# An antibody Fv against ribosomal protein bS16

Target, small ribosomal subunit protein bS16 from the Terrabacteria group: MIKLRLRRMGAKKQPHYRIVAAEARSPRDGRFIEVVGYYNPKTNPATVKVNAERAKYWLDHGAQPTETVRTLLVRTGVLPGRVNGAPAPAEESPAETSTTEESATEE

Starting Fv: VH: QVQLVQSGAELKKPGSSVKVSCKASGYTISGYAINWVKQAPGQGLEWIGRIDNFFDDIHYNQDFKDKATLTVDKSTNTAYMELSSLRSEDTAVYYCARRGKYGTGDWGQGTLVTVSS VL: DIQMTQSPSTLSASVGDRVTITCKASENIKKLLSWYQQKPGKAPKLLIYGASNLHTGVPSRFSGSGSGTDFTLTISSLQPDDFATYYCGQEMFNRLTFGQGTKVEVK

Backbone model:
Amino acid sequence: MIKLRLRRMGAKKQPHYRIVAAEARSPRDGRFIEVVGYYNPKTNPATVKVNAERAKYWLDHGAQPTETVRTLLVRTGVLPGRVNGAPAPAEESPAETSTTEESATEE
Amino acid sequence: QVQLVQSGAELKKPGSSVKVSCKASGYTISGYAINWVKQAPGQGLEWIGRIDNFFDDIHYNQDFKDKATLTVDKSTNTAYMELSSLRSEDTAVYYCARRGKYGTGDWGQGTLVTVSS
Amino acid sequence: DIQMTQSPSTLSASVGDRVTITCKASENIKKLLSWYQQKPGKAPKLLIYGASNLHTGVPSRFSGSGSGTDFTLTISSLQPDDFATYYCGQEMFNRLTFGQGTKVEVK
Repeated sequence: MIKLRLRRMGAKKQPHYRIVAAEARSPRDGRFIEVVGYYNPKTNPATVKVNAERAKYWLDHGAQPTETVRTLLVRTGVLPGRVNGAPAPAEESPAETSTTEESATEE
Repeated sequence: QVQLVQSGAELKKPGSSVKVSCKASGYTISGYAINWVKQAPGQGLEWIGRIDNFFDDIHYNQDFKDKATLTVDKSTNTAYMELSSLRSEDTAVYYCARRGKYGTGDWGQGTLVTVSS
Repeated sequence: DIQMTQSPSTLSASVGDRVTITCKASENIKKLLSWYQQKPGKAPKLLIYGASNLHTGVPSRFSGSGSGTDFTLTISSLQPDDFATYYCGQEMFNRLTFGQGTKVEVK
């Protein structure tokens, strides 16, 4: 089973995270398949960058996000939000964060 | 829509260096990984490395770690590969290719680098 | 590193033949295998991704199968446009590793 999970990459007391596709049995610091996102909780607002196409590829092929990653994917519009603990219909989500707006994309 | 256009053919002397460009259009280059691939005359495809400037993630084939340097210039939407200390065995066509949703599906037209004394 | 072994290296066939090319990975790569077609003087063209999914614009006579370590590309009825060199490639673990290629040529 493949998971989308956080992998820590920050040094000392400044944790930065990659969002990675990895085998569920793989250690958190072990091999992973690819990076699909970045998360820095220390910025205000927190920085979330997601390669939406690669994240959707893994989700379409049965990858399971951890609860934290699921929240980040909802914030960036990759996944719909939840309604009373169940996945919501494909309604618009609040666009307070967007990979296009917060990414290194040249717009 | 997605297009990668590489710089033109190069004729170089042994010991020199070359910098091959790969200009992207139809998308923002820093949002996706770029693979670089070597194909020597009559030979197969050999992976050089991959750069994903969005995540500060660069990986090299061990055989190229002292030969190739990969960079991205966001301001010109262009990826670069520099080959150093050129030798005759570096004569090849070099490709850049974008890793998109479905894998590495968008390829540049190739750049012939010829190294001759 | 993961090594990819293709067979055969060269295959002679006639228009209308069923052509089968195999690719073996040195370790389990699940279904993370792509097939490429290359003609002389041209860049490689992605045919199949995820072991069995046809890329956009690829004729339905091409099909892929397999998972784990053993993969097959099949051309159900070879056409004149299909004489080319074919490569398998895998992108697991932040690398892109190609097989050595299979040249399909006129019998």

The site comprised a helical face of the target, Glu53 to His61, and neighbouring strands and loops, notably Arg31 to Tyr38. Residues are numbered sequentially along each chain, not by an antibody scheme. All structures and binding effects were computed from models, and none was measured. Each mutant was compared with its parent, the best design at that point.

## CDR-H3 and the adjoining light-chain surface

The first mutant carried heavy-chain R99Y + light-chain F93K. What the old residues touched was unknown, because the starting Fv could not be placed reliably on the target. Versus that parent, the mutant was predicted to bind far better, and both changes were carried forward. Heavy-chain Tyr99 lay against target Glu34 and Arg54 and hydrogen-bonded to both. Light-chain Lys93 contacted target Phe32 and made a backbone-to-backbone hydrogen bond with Ile33. Removing a positive charge beside Arg54 may have helped, but neither change was tested alone.

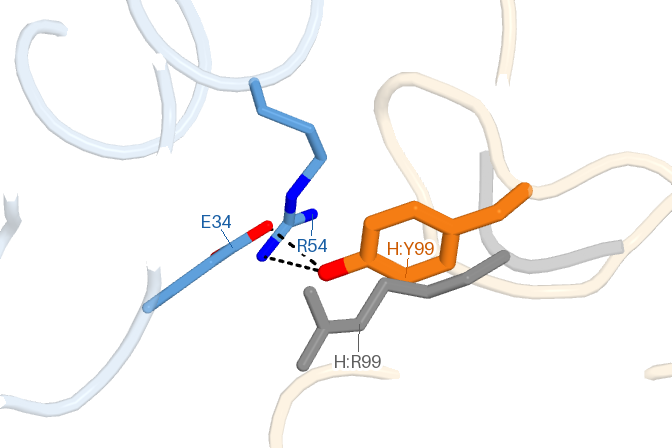
Heavy-chain R99Y beside target Glu34 and Arg54, with the old side chain gray, the new one orange and target residues blue. Only one of the repeated predictions is pictured each time, with dashes for its possible hydrogen bonds; the text counts only contacts that most of the models share.

Light-chain Y49L + E91Q changed a framework tyrosine resting against target Tyr57 and a glutamate with no steady target contact. The pair sharply weakened predicted affinity. No reliable binding pose emerged. Loss of the contact between aromatic rings was a plausible cause, though E91Q could also have contributed.

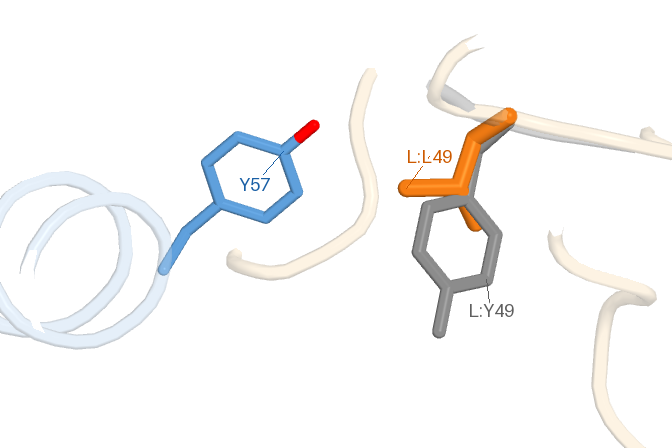
Light-chain Y49L near target Tyr57, overlaid on the parent's pose.

Light-chain N94G removed a CDR-L3 side chain that touched target Val35 and hydrogen-bonded to its backbone. The mutant was expected to bind about as well as the parent, which was retained. Gly94 made no steady contact and light-chain Leu32 lost touch with target Ile33, but a new salt bridge from light-chain Glu27 to target Arg31 may have compensated.

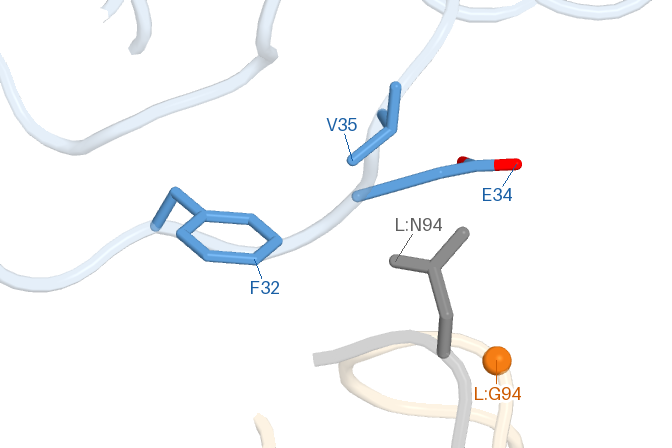
Light-chain N94G with target Phe32, Glu34 and Val35.

Heavy-chain K101L replaced a CDR-H3 lysine that lay along target Glu53, Lys56 and Tyr57 and formed a salt bridge with Asp60. It also made backbone hydrogen bonds with Glu53 and Arg54. Predicted binding trailed far behind the parent's. In a shifted pose, leucine kept all of these except the salt bridge, and heavy-chain Gly100 gained a backbone hydrogen bond to target Arg54. This suggested that a polar partner for Asp60 mattered.

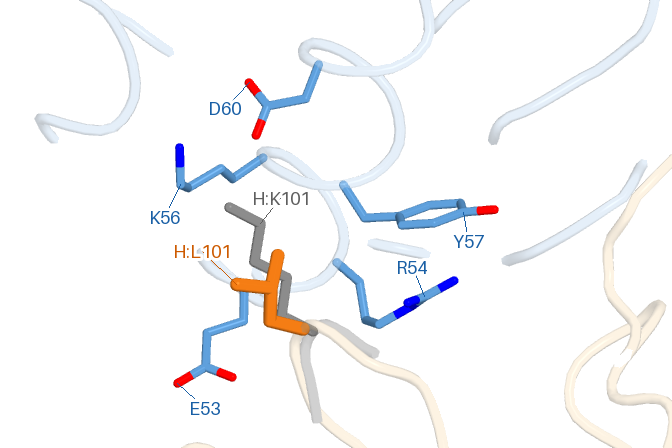
Heavy-chain K101L with target Glu53, Arg54, Lys56, Tyr57 and Asp60.

Heavy-chain Y99G + light-chain E91D removed the ring contacting target Glu34 and Arg54 and shortened a glutamate with no stable target partner. The changes rendered the Fv far less potent at binding in the model. It had no dependable placement, perhaps because glycine left a gap and loosened the loop, although the two effects could not be separated.

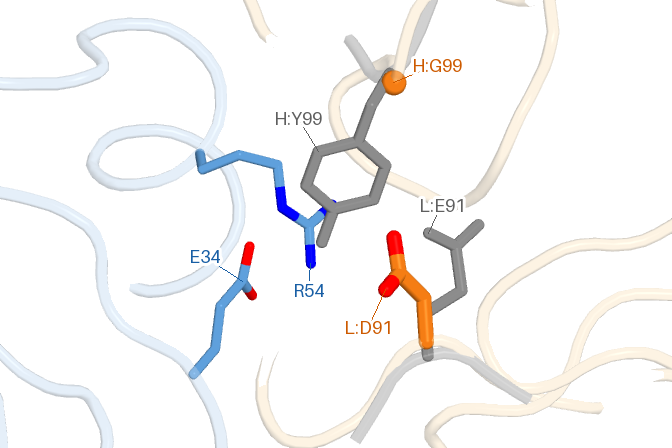
Heavy-chain Y99G + light-chain E91D near target Glu34 and Arg54, overlaid on the parent's pose.

Heavy-chain Y99Q + Y102W changed the same tyrosine and another that only grazed target Arg54. Compared with the parent, this mutant was predicted to bind much worse. Its position on the target was unresolved. Glutamine can hydrogen-bond but lacks a broad ring for packing, and tryptophan may have been too large at 102.

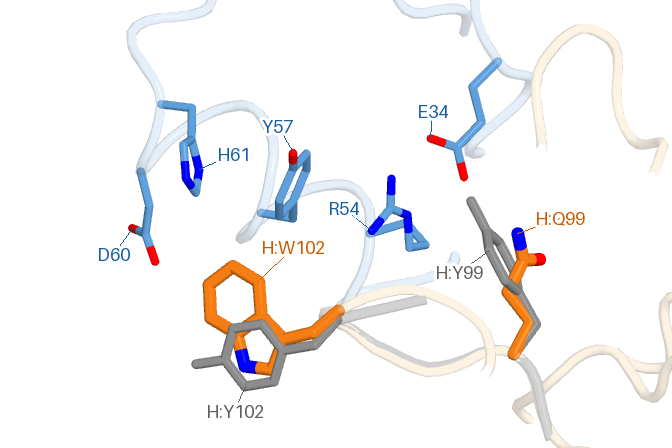
Heavy-chain Y99Q + Y102W near target Glu34, Arg54 and Tyr57, overlaid on the parent's pose.

Heavy-chain K101I put a branched hydrocarbon in place of the lysine that reached along the target helix to Asp60. The change greatly lowered computed affinity, and no convincing complex formed. Like leucine, isoleucine offered Asp60 no polar group, and its branch near the backbone may also have strained the loop.

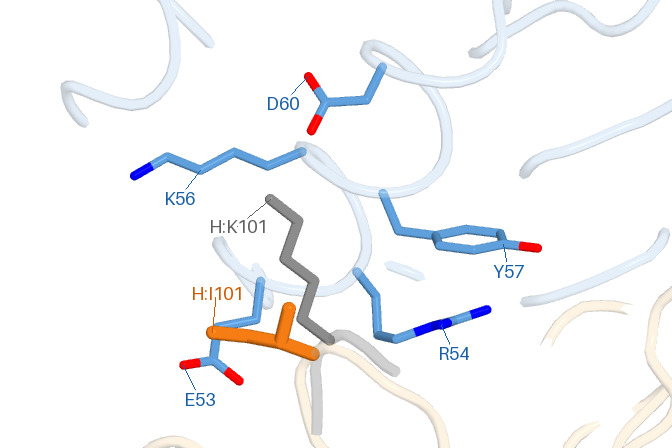
Heavy-chain K101I near target Glu53, Tyr57 and Asp60, overlaid on the parent's pose.

## Around target Arg54, Tyr57 and the strand at Val35

Heavy-chain Y102A + light-chain G50R changed two residues in slight contact with the target, at Arg54 and Tyr57 respectively. By prediction, the mutant bound far worse. With no trustworthy pose, the cause stayed open: arginine may have crowded CDR-L2 against the helix, or the lost tyrosine may have supported CDR-H3.

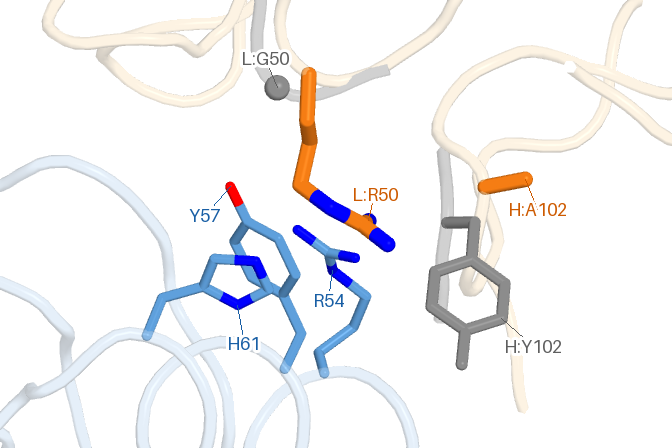
Heavy-chain Y102A + light-chain G50R with target Arg54, Tyr57 and His61.

Light-chain N94W placed a large ring system where asparagine had bonded to the backbone of target Val35. Modelled binding fell far short of the parent's, and the Fv could not be positioned with confidence. Since glycine had been tolerated here, bulk was a likelier cause than the missing hydrogen bond.

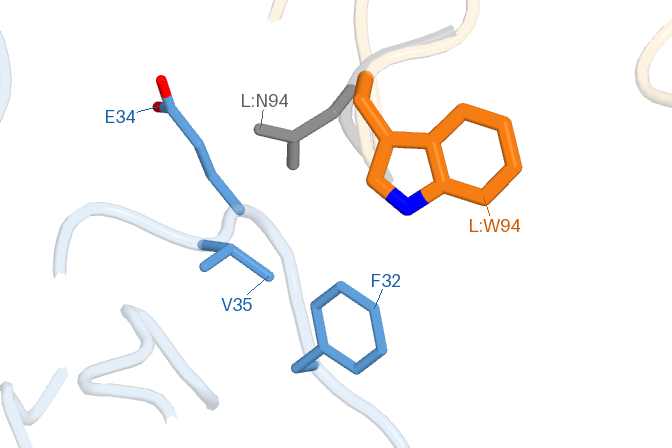
Light-chain N94W near target Phe32, Glu34 and Val35, overlaid on the parent's pose.

Heavy-chain G103E added an acidic side chain at a CDR-H3 position that brushed target Arg54. It made the Fv a less potent binder in the prediction. The glutamate formed no salt bridge with Arg54. The pose shifted, bringing heavy-chain Phe54 against target Lys49, while heavy-chain Lys101 lost target Lys56, Tyr57 and Asp60. Accommodating a side chain at 103 apparently loosened the hold on the helix.

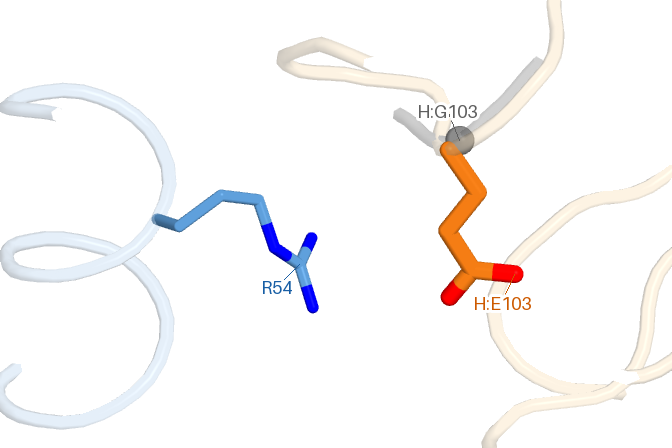
Heavy-chain G103E near target Arg54, with the parent overlaid on the mutant's pose.

Light-chain L32I changed the branching of a CDR-L1 residue nestled against target Ile33 and Trp58. Relative to the parent, it was predicted to bind worse. Isoleucine kept both partners, while the pose moved and heavy-chain Phe54 met target Lys49. These contacts did not explain the decline.

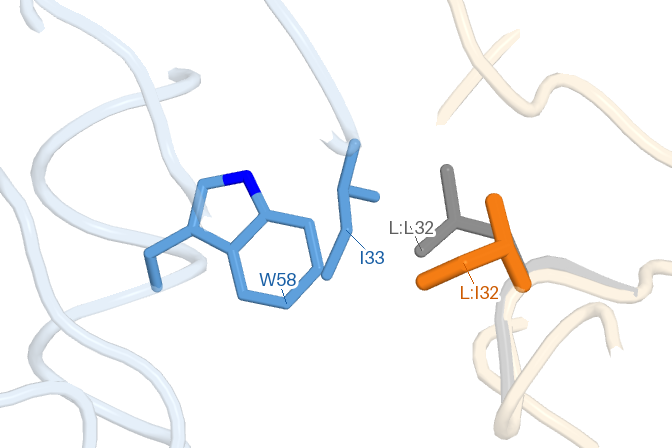
Light-chain L32I with target Ile33 and Trp58, the parent overlaid on the mutant's pose.

Heavy-chain G103V + light-chain G50H gave side chains to the glycines that skimmed target Arg54 and Tyr57. Together they severely weakened predicted affinity, leaving no well-defined complex. Every mutant that replaced either glycine had lost ground, which was consistent with tight space or a need for glycine's backbone freedom.

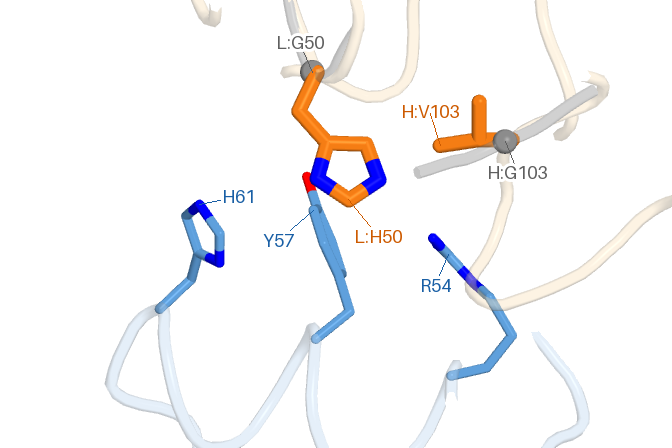
Heavy-chain G103V + light-chain G50H near target Arg54, Tyr57 and His61, overlaid on the parent's pose.

## The patch at target Ile33 and Glu34

Heavy-chain Y99W + light-chain E91F enlarged the ring bonded to target Glu34 and Arg54 and made an aromatic residue of the glutamate that lacked a steady contact. The mutant was expected to bind worse. Trp99 still hydrogen-bonded to Glu34 and leaned on Arg54, but lost the Arg54 hydrogen bond and the Glu34 packing. Phe91 only grazed target Ile33, Glu34 and Arg54, and a shift in pose brought heavy-chain Phe54 to target Lys49. A poorer fit at 99 was plausible, though Phe91 may have shared the blame.

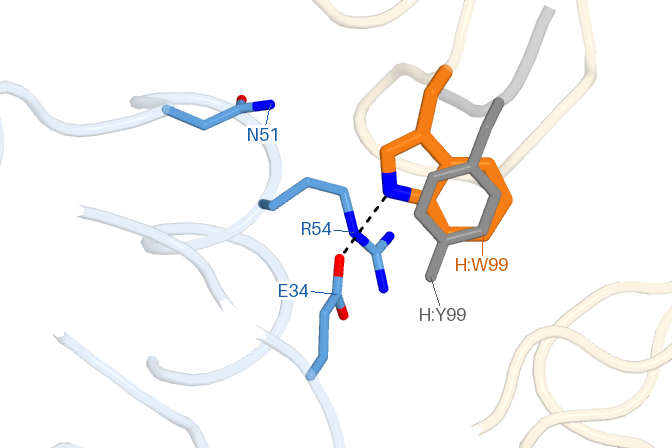
Heavy-chain Y99W with target Glu34, Asn51 and Arg54.

Heavy-chain Y99F + light-chain L32Y took the hydroxyl from the tyrosine at target Glu34 and Arg54 and enlarged the leucine at target Ile33 and Trp58. Computed binding lagged far behind the parent's, with no credible pose. Lost hydrogen bonds, crowding of the hydrophobic patch, or both could have been responsible.

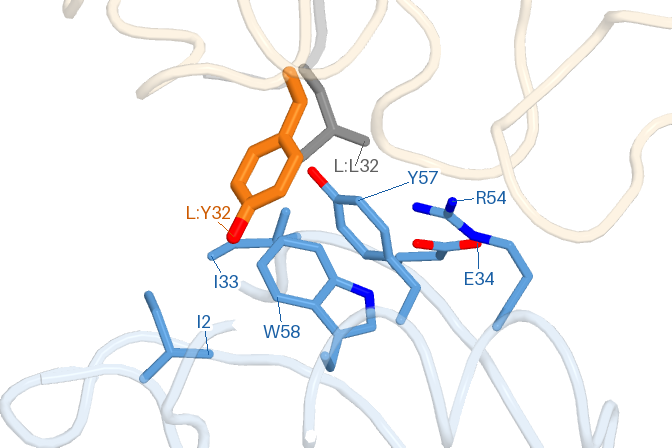
Light-chain L32Y near target Ile33, Tyr57 and Trp58, overlaid on the parent's pose.

## The helix at target Asp60 and His61

Heavy-chain K101Y exchanged the lysine lying along the target helix, salt-bridged to Asp60, for an uncharged aromatic residue. The change rendered the Fv far more potent in predicted binding, and this mutant became the parent. In a shifted pose, Tyr101 kept the backbone hydrogen bonds and the contacts with target Glu53, Lys56 and Tyr57, and it both packed against and hydrogen-bonded to Asp60. Heavy-chain Gly100 gained a backbone hydrogen bond to target Arg54, but K101L had gained that too. The likelier advantage was a broad ring with a polar tip, a combination that lysine, leucine and isoleucine all lacked.

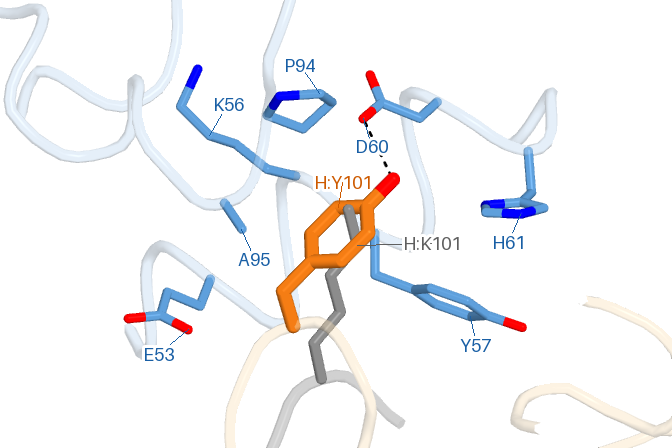
Heavy-chain K101Y with target Glu53, Lys56, Tyr57 and Asp60.

Light-chain N53E put a negative charge at a CDR-L2 position in faint contact with target His61. Versus the new parent, it was predicted to bind far worse, and its placement became uncertain. So slight a contact did not explain the loss, though repulsion from target Asp60, next to His61, was one possibility.

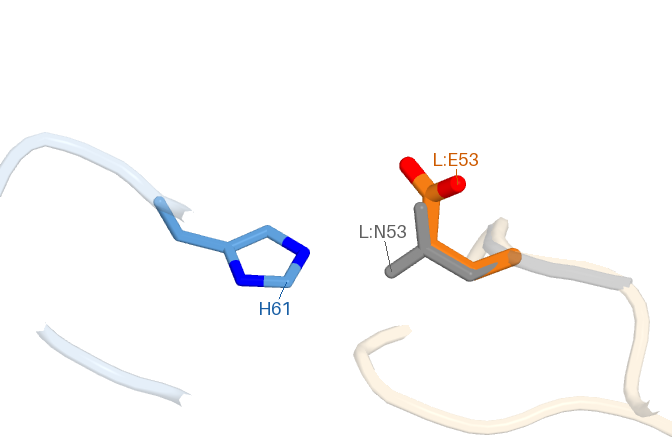
Light-chain N53E near target His61, overlaid on the parent's pose.

## The whole interface

The best design carried heavy-chain R99Y + K101Y and light-chain F93K. It had a confidently modelled interface and was predicted to bind far better than the start.

Final Fv: VH: QVQLVQSGAELKKPGSSVKVSCKASGYTISGYAINWVKQAPGQGLEWIGRIDNFFDDIHYNQDFKDKATLTVDKSTNTAYMELSSLRSEDTAVYYCARYGYYGTGDWGQGTLVTVSS VL: DIQMTQSPSTLSASVGDRVTITCKASENIKKLLSWYQQKPGKAPKLLIYGASNLHTGVPSRFSGSGSGTDFTLTISSLQPDDFATYYCGQEMKNRLTFGQGTKVEVK

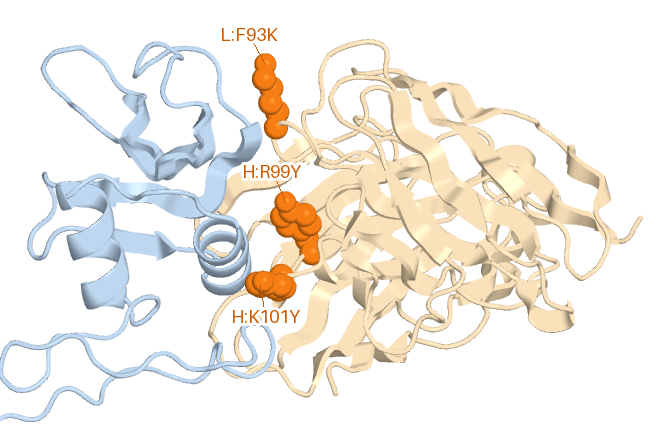
The final complex, with the target pale blue, the Fv pale orange and the side chains that differ from the start as orange spheres.

The predictions favored two heavy-chain tyrosines that combined packing with hydrogen bonding: Tyr99 at target Glu34 and Arg54, and Tyr101 along the helix to Asp60. The evidence was cleaner at 101, since 99 was never changed alone. Favored light-chain residues were leucine at 32 against target Ile33 and Trp58 and, on evidence from paired changes, tyrosine at 49 against target Tyr57 and lysine at 93 beside target Phe32, despite the like charge of nearby Arg31.

Other modelled contacts went untested. Heavy-chain Phe54 covered target Val50 and Asn51, and heavy-chain Phe55 covered target Val35 to Tyr38. Heavy-chain Asp56, Asp57 and Arg98 and light-chain Lys30 formed salt bridges with target Lys49, Arg18, Glu53 and Glu23, respectively.

The predictions also favored keeping glycine at heavy-chain 103 and, less certainly, light-chain 50. They argued against purely aliphatic side chains at heavy-chain 101, a bulky ring at light-chain 94 and glutamate at light-chain 53, and against treating a faint contact as a sign that a position was free to change.